# Mutations of a minibinder against a MerR family regulator

The target was a MerR family DNA-binding transcriptional regulator from Streptomycetaceae.

Target sequence: MMTIGELAEKTGVTPRMLRYYEQQGLLTPWRGSNGYRLYGNAAVALVLQMRELIESGLPTRLLRTVLPWLEHQKCNSQDACGALDQEEVAALREHIQNIGRRIEVLSRNRTAISEYLRLMSANTHGAGHHSSRVLDLDTSVNL

Starting binder sequence: SSEEEEDEEMARDARMAAMLLEGSEEMARELFEGMKNPEVRKELIRKYGERAAAFFAAVEEDEQQ

All structures were modelled, and every effect on binding comes from a computed interface score rather than a measurement.

(1) The first mutant carried E6Q+L20M, both in binder helix 1. E6 had no stable target contact, whereas L20 lay against target Y20, Y21, L26 and I54 and made a backbone hydrogen bond to T60. Predicted affinity rose sharply, and this became the best design so far. In a shifted pose, M20 kept these partners except L26 and added a hydrogen bond between its backbone and that of target T60. Binder E22 reached target P59 and binder A58 reached target R19 and Y20, while binder M10, A17 and L21 loosened their contacts. The flexible methionine probably allowed better seating on this hydrophobic patch, although neither mutation was tested alone.

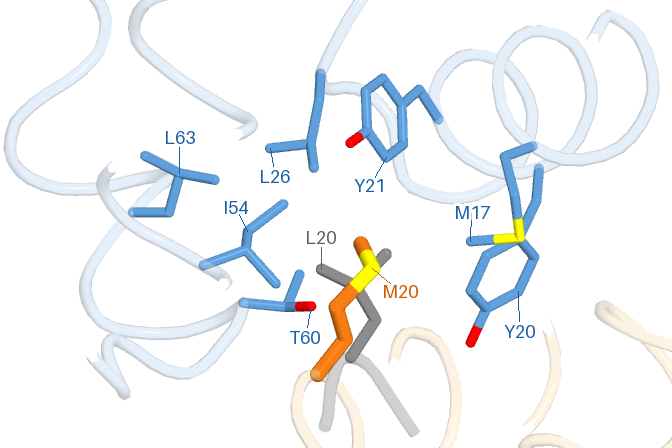
L20M beside target Y20, Y21, I54 and T60, with the old side chain gray, the new one orange and target residues blue. Here and below, any dashes link polar atoms that lie close in one sampled model; the text counts only contacts that most of the models share.

(2) E22A+A57G altered a loop glutamate that rested on target P59 and formed a salt bridge with R61, and a helix 4 alanine that grazed target Q23. The mutant was far inferior by the score. No reliable complex was obtained; loss of the salt bridge or destabilization of the helix by glycine may have contributed.

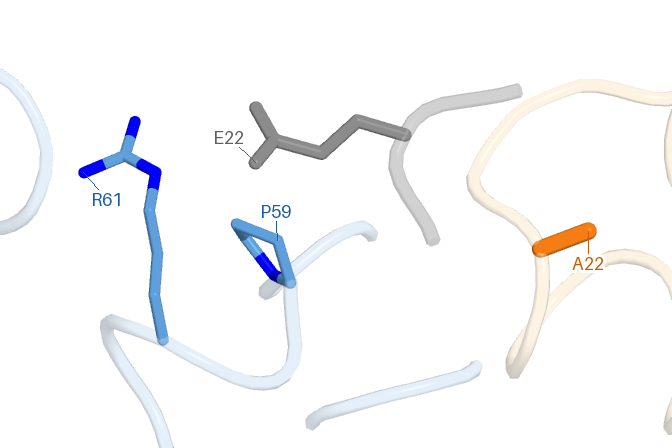
E22A near target P59 and R61, overlaid on the earlier pose.

(3) E22G+S24D replaced the same partner of target P59 and R61, along with a loop serine that had no lasting contact. Predicted affinity was essentially unchanged, and the mutations were not kept. Neither new residue engaged the target, but helix 4 gained contacts with target R19, Y20 and Q23. These may have compensated for the salt bridge, which appeared dispensable here.

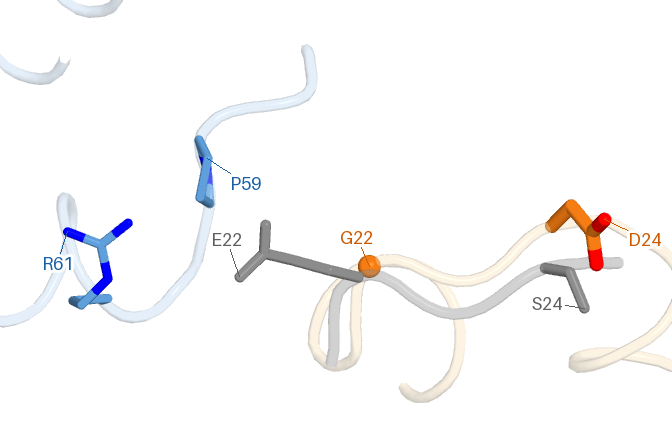
E22G+S24D with target P59 and R61.

(4) In helix 4, R51H+D62A changed an arginine that brushed target Y20 and an aspartate salt-bridged to target R16 and R19. The predicted effect was strongly negative. The binder moved, and neither new residue held a contact. Removing the charge that paired with both arginines was the likelier cause.

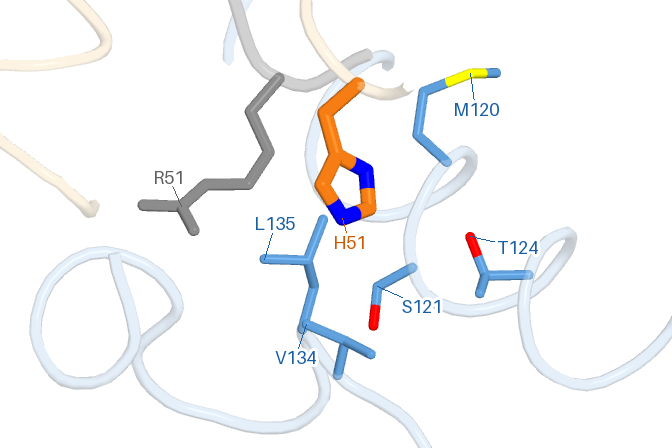
R51H with target M120, S121, T124, V134 and L135, the old binder overlaid on the new pose.

(5) D13Y+V59W involved helices 1 and 4. D13 hydrogen-bonded to target T14, lay against M17 and paired with R16, which binder V59 only skimmed. Predicted affinity fell steeply, and the binder could not be placed reliably. The two aromatic side chains may have crowded target R16 while depriving it of a countercharge.

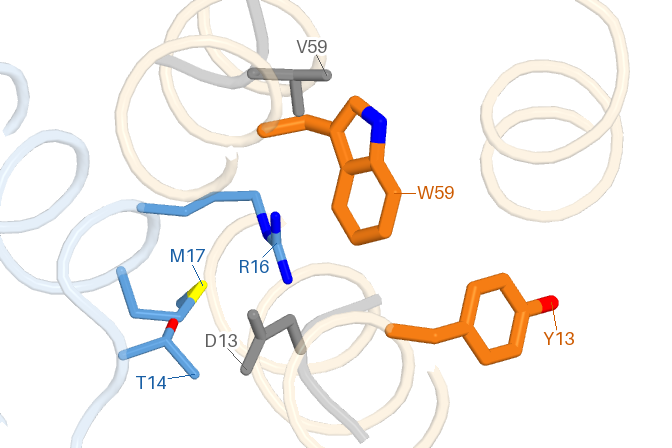
D13Y+V59W near target T14, R16 and M17, overlaid on the earlier pose.

(6) E9L+E22D exchanged the helix 1 glutamate that met target T14 and R16 and shortened the loop partner of target P59 and R61. The pair was predicted to impair binding severely. L9 retained only a marginal contact with target T14, and D22 had no stable partner. Since mutant 3 tolerated the loss of E22, the missing salt bridge to target R16 probably mattered more.

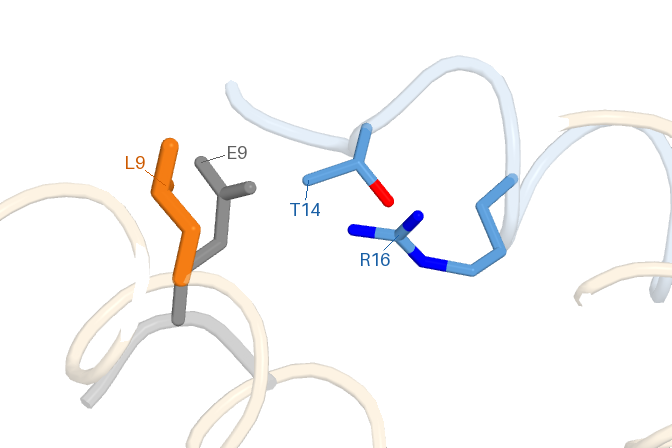
E9L beside target T14 and R16.

(7) F55W+V59Y enlarged two helix 4 residues, the first resting on target Y20 and the second at the edge of target R16. By the score, this mutant was far inferior. W55 still met target Y20, and Y59 made only glancing contacts. Binder A17 gained target M17, but binder E9 lost its salt bridge and E22 and A58 lost some packing, suggesting that the extra bulk disturbed the wider fit.

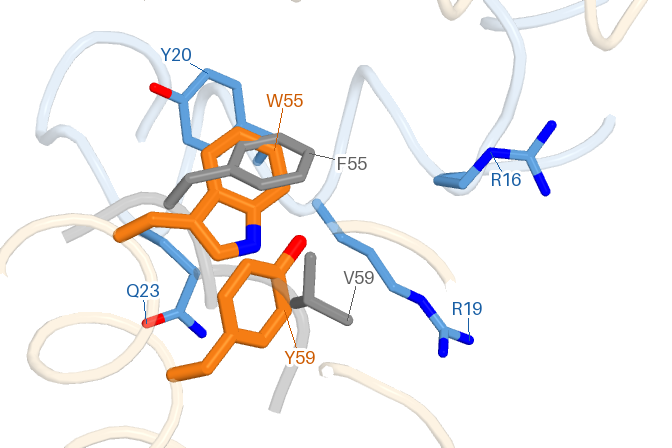
F55W+V59Y with target R16, R19, Y20 and Q23, the old binder overlaid on the new pose.

(8) M20L+D62E restored leucine at the position facing target Y20, Y21, I54 and T60, and lengthened the partner of target R16 and R19. A large fall in predicted affinity followed, with no dependable pose. This was consistent with a preference for methionine, although the longer acid may also have fitted the arginines poorly.

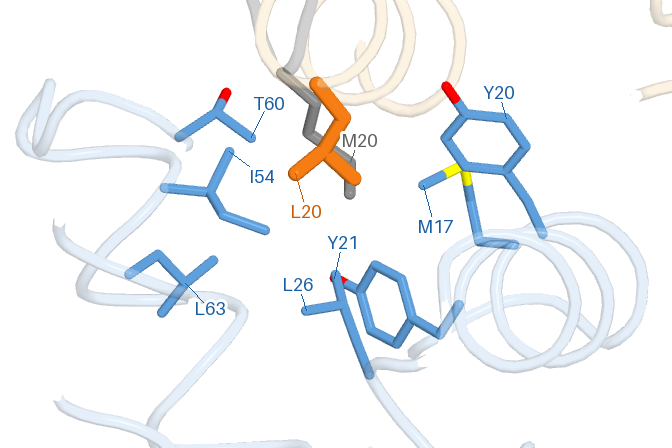
M20L among target Y20, Y21, L26, I54 and T60.

(9) M19V+A54T placed β-branched residues in helices 1 and 4, where M19 had contacted target E55 and A54 had lightly touched target Y20, Q23 and Q24. The predicted effect was heavily negative. The pose shifted, with V19 meeting target I54 and G57 and T54 disengaged. Binder L21 and F32 gained packing, but A58 and E61 lost theirs on target R19, so a looser helix 4 may explain the result.

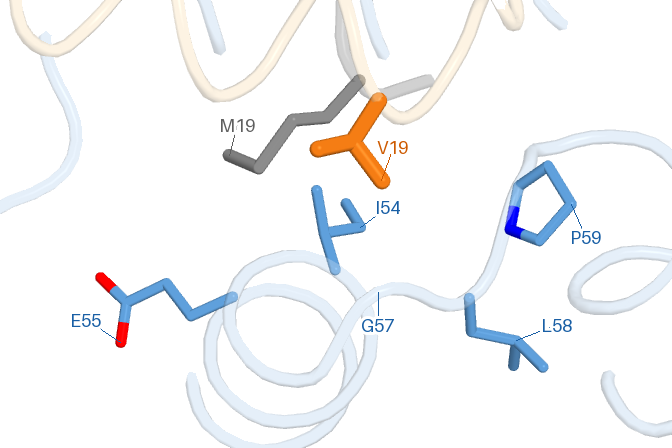
M19V near target I54, E55 and G57.

(10) E22D+M35F changed the loop residue touching target P59 and R61 and a helix 2 methionine lying against target R16. Predicted affinity fell markedly. Without a trustworthy pose the cause remained unclear, though a rigid ring may fit poorly beside target R16.

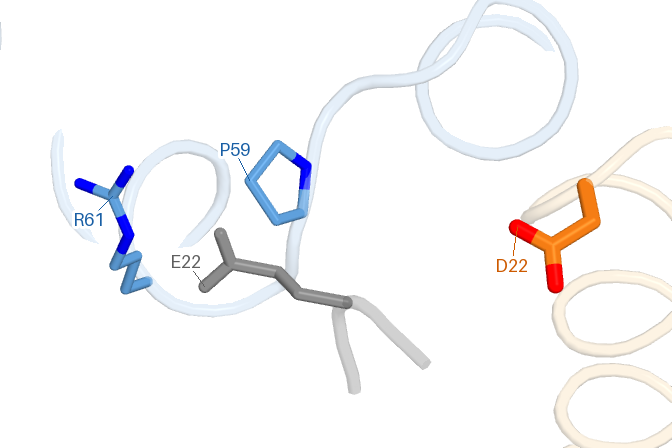
E22D near target P59 and R61, overlaid on the earlier pose.

(11) A54L+F55V altered neighbours in helix 4: A54 bordered target Y20, Q23 and Q24, and F55 sat against Y20. The mutant was inferior by the score. Both positions kept their partners, while packing on target R16 passed from binder M35 and D62 to D13. Valine may cover the tyrosine ring less well, but the contacts gave no clear explanation.

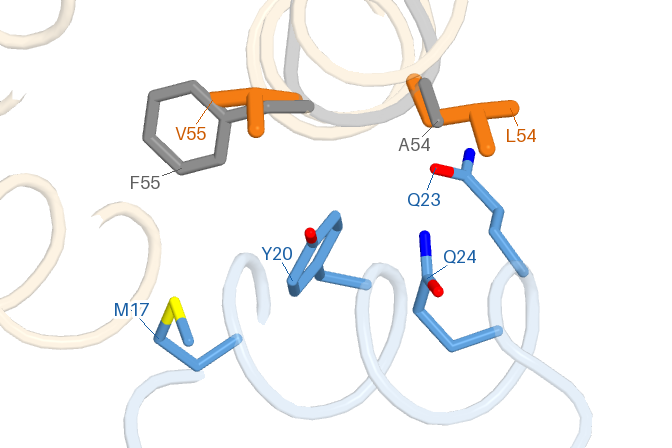
A54L+F55V with target M17, Y20, Q23 and Q24.

(12) M20L+V59E replaced the methionine contacting target Y20, Y21, I54 and T60, and the valine bordering target R16. The combination was predicted to impair binding greatly and gave no reliable complex. As in mutant 8, loss of the methionine was a plausible cause that could not be separated from the accompanying mutation.

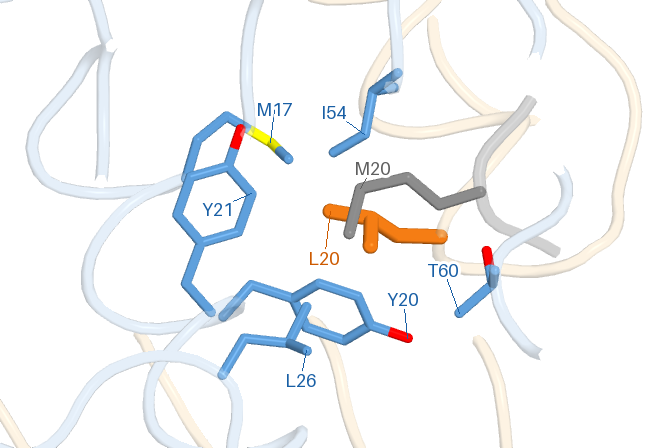
M20L beside target M17, Y20, Y21, I54 and T60.

(13) In helix 1, A17R+M19S changed an alanine just reaching target M17 and Y20 and the methionine against target E55. The predicted effect was strongly negative, and the pose was uncertain. Arginine may have been too large for the site, while serine offers little packing surface.

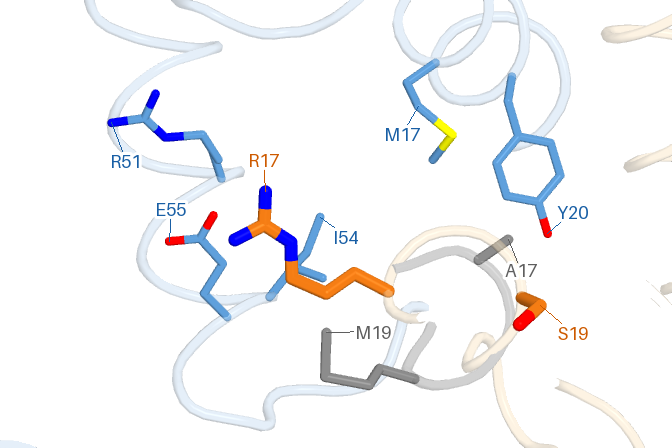
A17R+M19S near target M17, Y20, I54 and E55, overlaid on the earlier pose.

(14) M16F+M19S replaced two helix 1 methionines, the first contacting target M17 and Y21 and the second target E55. Predicted affinity fell far below that of the best design so far, again without a credible pose. The serine shared with mutant 13 could have been responsible, as could the less adaptable phenylalanine.

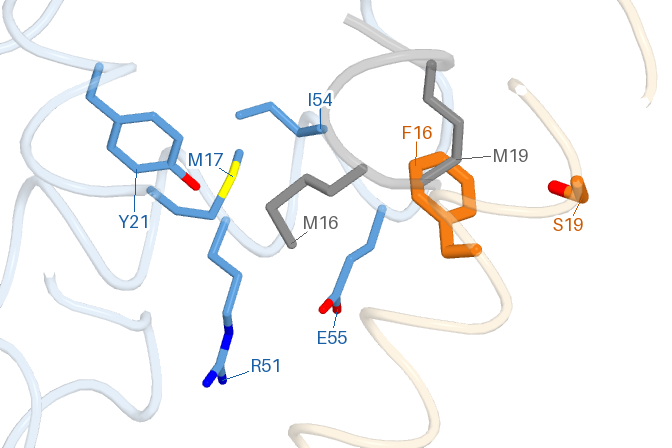
M16F+M19S near target M17, Y21, I54 and E55, overlaid on the earlier pose.

(15) M10L+D62L put leucines in place of a helix 1 methionine grazing target R16 and the aspartate bridging target R16 and R19. This mutant was much inferior by the score and could not be positioned with confidence. Leucine cannot form salt bridges, so the loss of the acid was the probable cause, as in mutant 4.

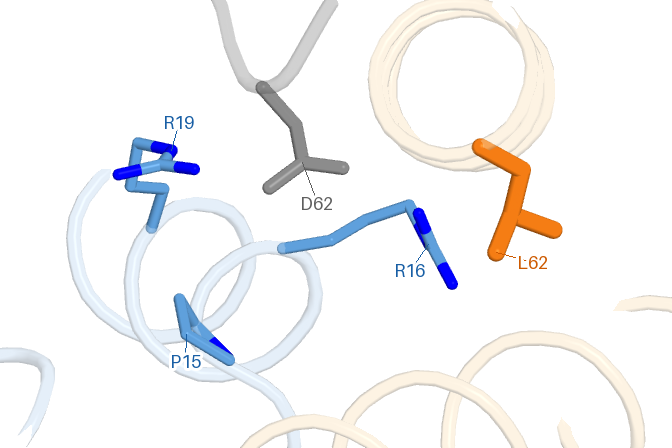
D62L near target P15, R16 and R19, overlaid on the earlier pose.

(16) D13F+E61D changed the aspartate engaging target T14, R16 and M17, and a helix 4 glutamate that lay on target R19 and paired with R37. Predicted affinity dropped sharply, and no reliable pose emerged. As in mutant 5, an aromatic residue at binder position 13 presumably sacrificed useful polar bonds; the shorter D61 might also have lacked reach.

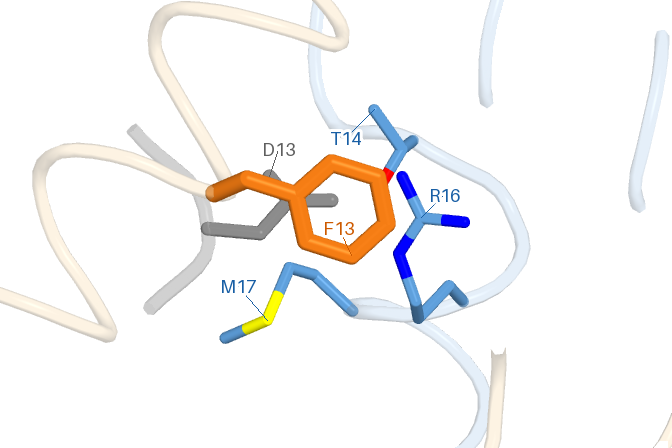
D13F near target T14, R16 and M17, overlaid on the earlier pose.

(17) L21M+R51E altered binder residues in helices 1 and 4 that each lightly touched target Y20. The pair was predicted to improve binding and was carried forward in the new best design so far. Both residues still brushed target Y20, and E51 also approached target Q24 and T60. These faint contacts hardly explained the gain, although the charge reversal may have suited the arginine-rich target surface.

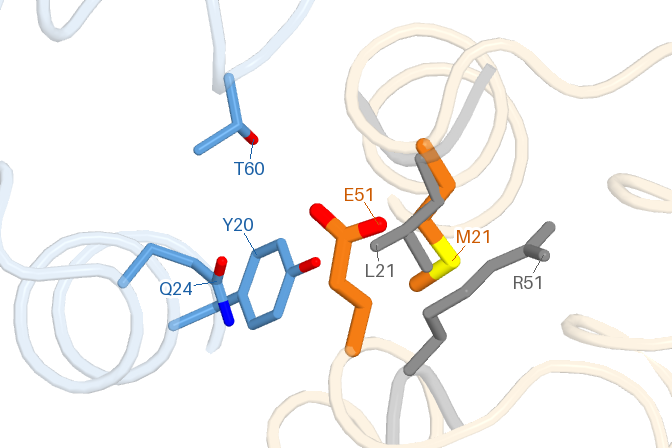
L21M+R51E with target Y20, Q24 and T60.

(18) M35Q+Q65Y changed the helix 2 methionine against target R16 and the terminal glutamine at the fringe of target R19. Relative to mutant 17, the predicted effect was strongly negative, with no dependable pose. Together with mutant 10, this suggested that methionine suits the aliphatic part of target R16, though M35 was never changed alone.

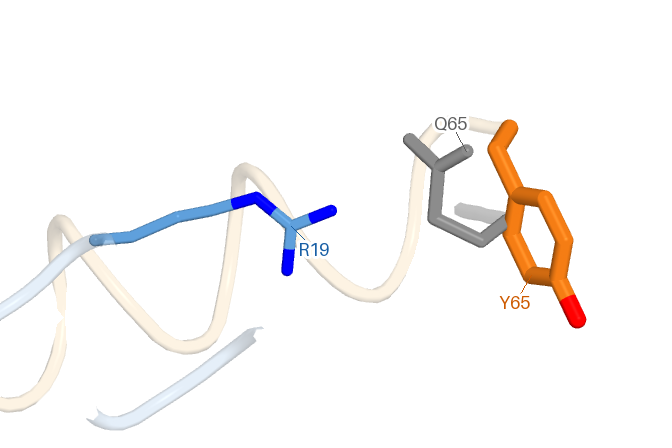
Q65Y near target R19, overlaid on the earlier pose.

The best design overall was mutant 17, carrying E6Q+L20M+L21M+R51E. It was far superior to the start by the score, and its interface was modelled with confidence.

Final binder sequence: SSEEEQDEEMARDARMAAMMMEGSEEMARELFEGMKNPEVRKELIRKYGEEAAAFFAAVEEDEQQ

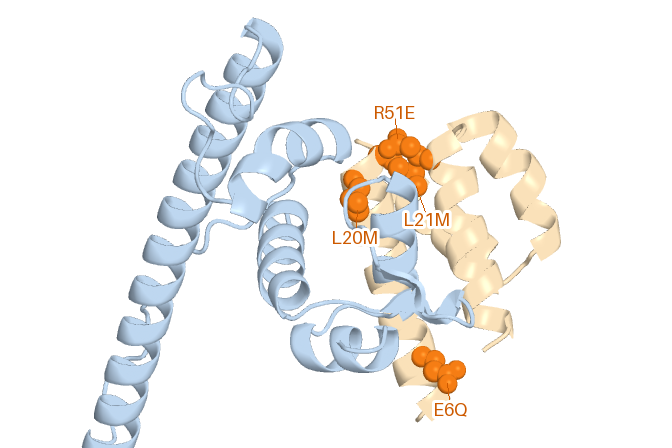
The final complex, with the target pale blue, the binder pale orange and side chains differing from the start as orange spheres.

The predictions favored acidic binder residues around the target's arginines: E9 and D13 at target T14 and R16, D62 at target R16 and R19, and E61 at target R19 and R37. Binder E22 paired with target R61 but was replaceable in one context. They also favored flexible hydrophobic side chains, notably binder M20 against target Y20, Y21 and I54, with its backbone bonded to T60. Binder M16 and M19 covered the patch at target I54 and E55, and binder M35 lay on target R16. Around target Y20, the preferred arrangement was binder F55 flanked by the small A54 and A58, with M21 and E51 at the periphery.

Because all mutations came in pairs, single-residue preferences remain inferences. With that limit, the predictions argued against removing the acids at binder positions 9, 13 and 62, replacing the methionines at 16, 19, 20 and 35, or adding bulk at 17, 54 and 59.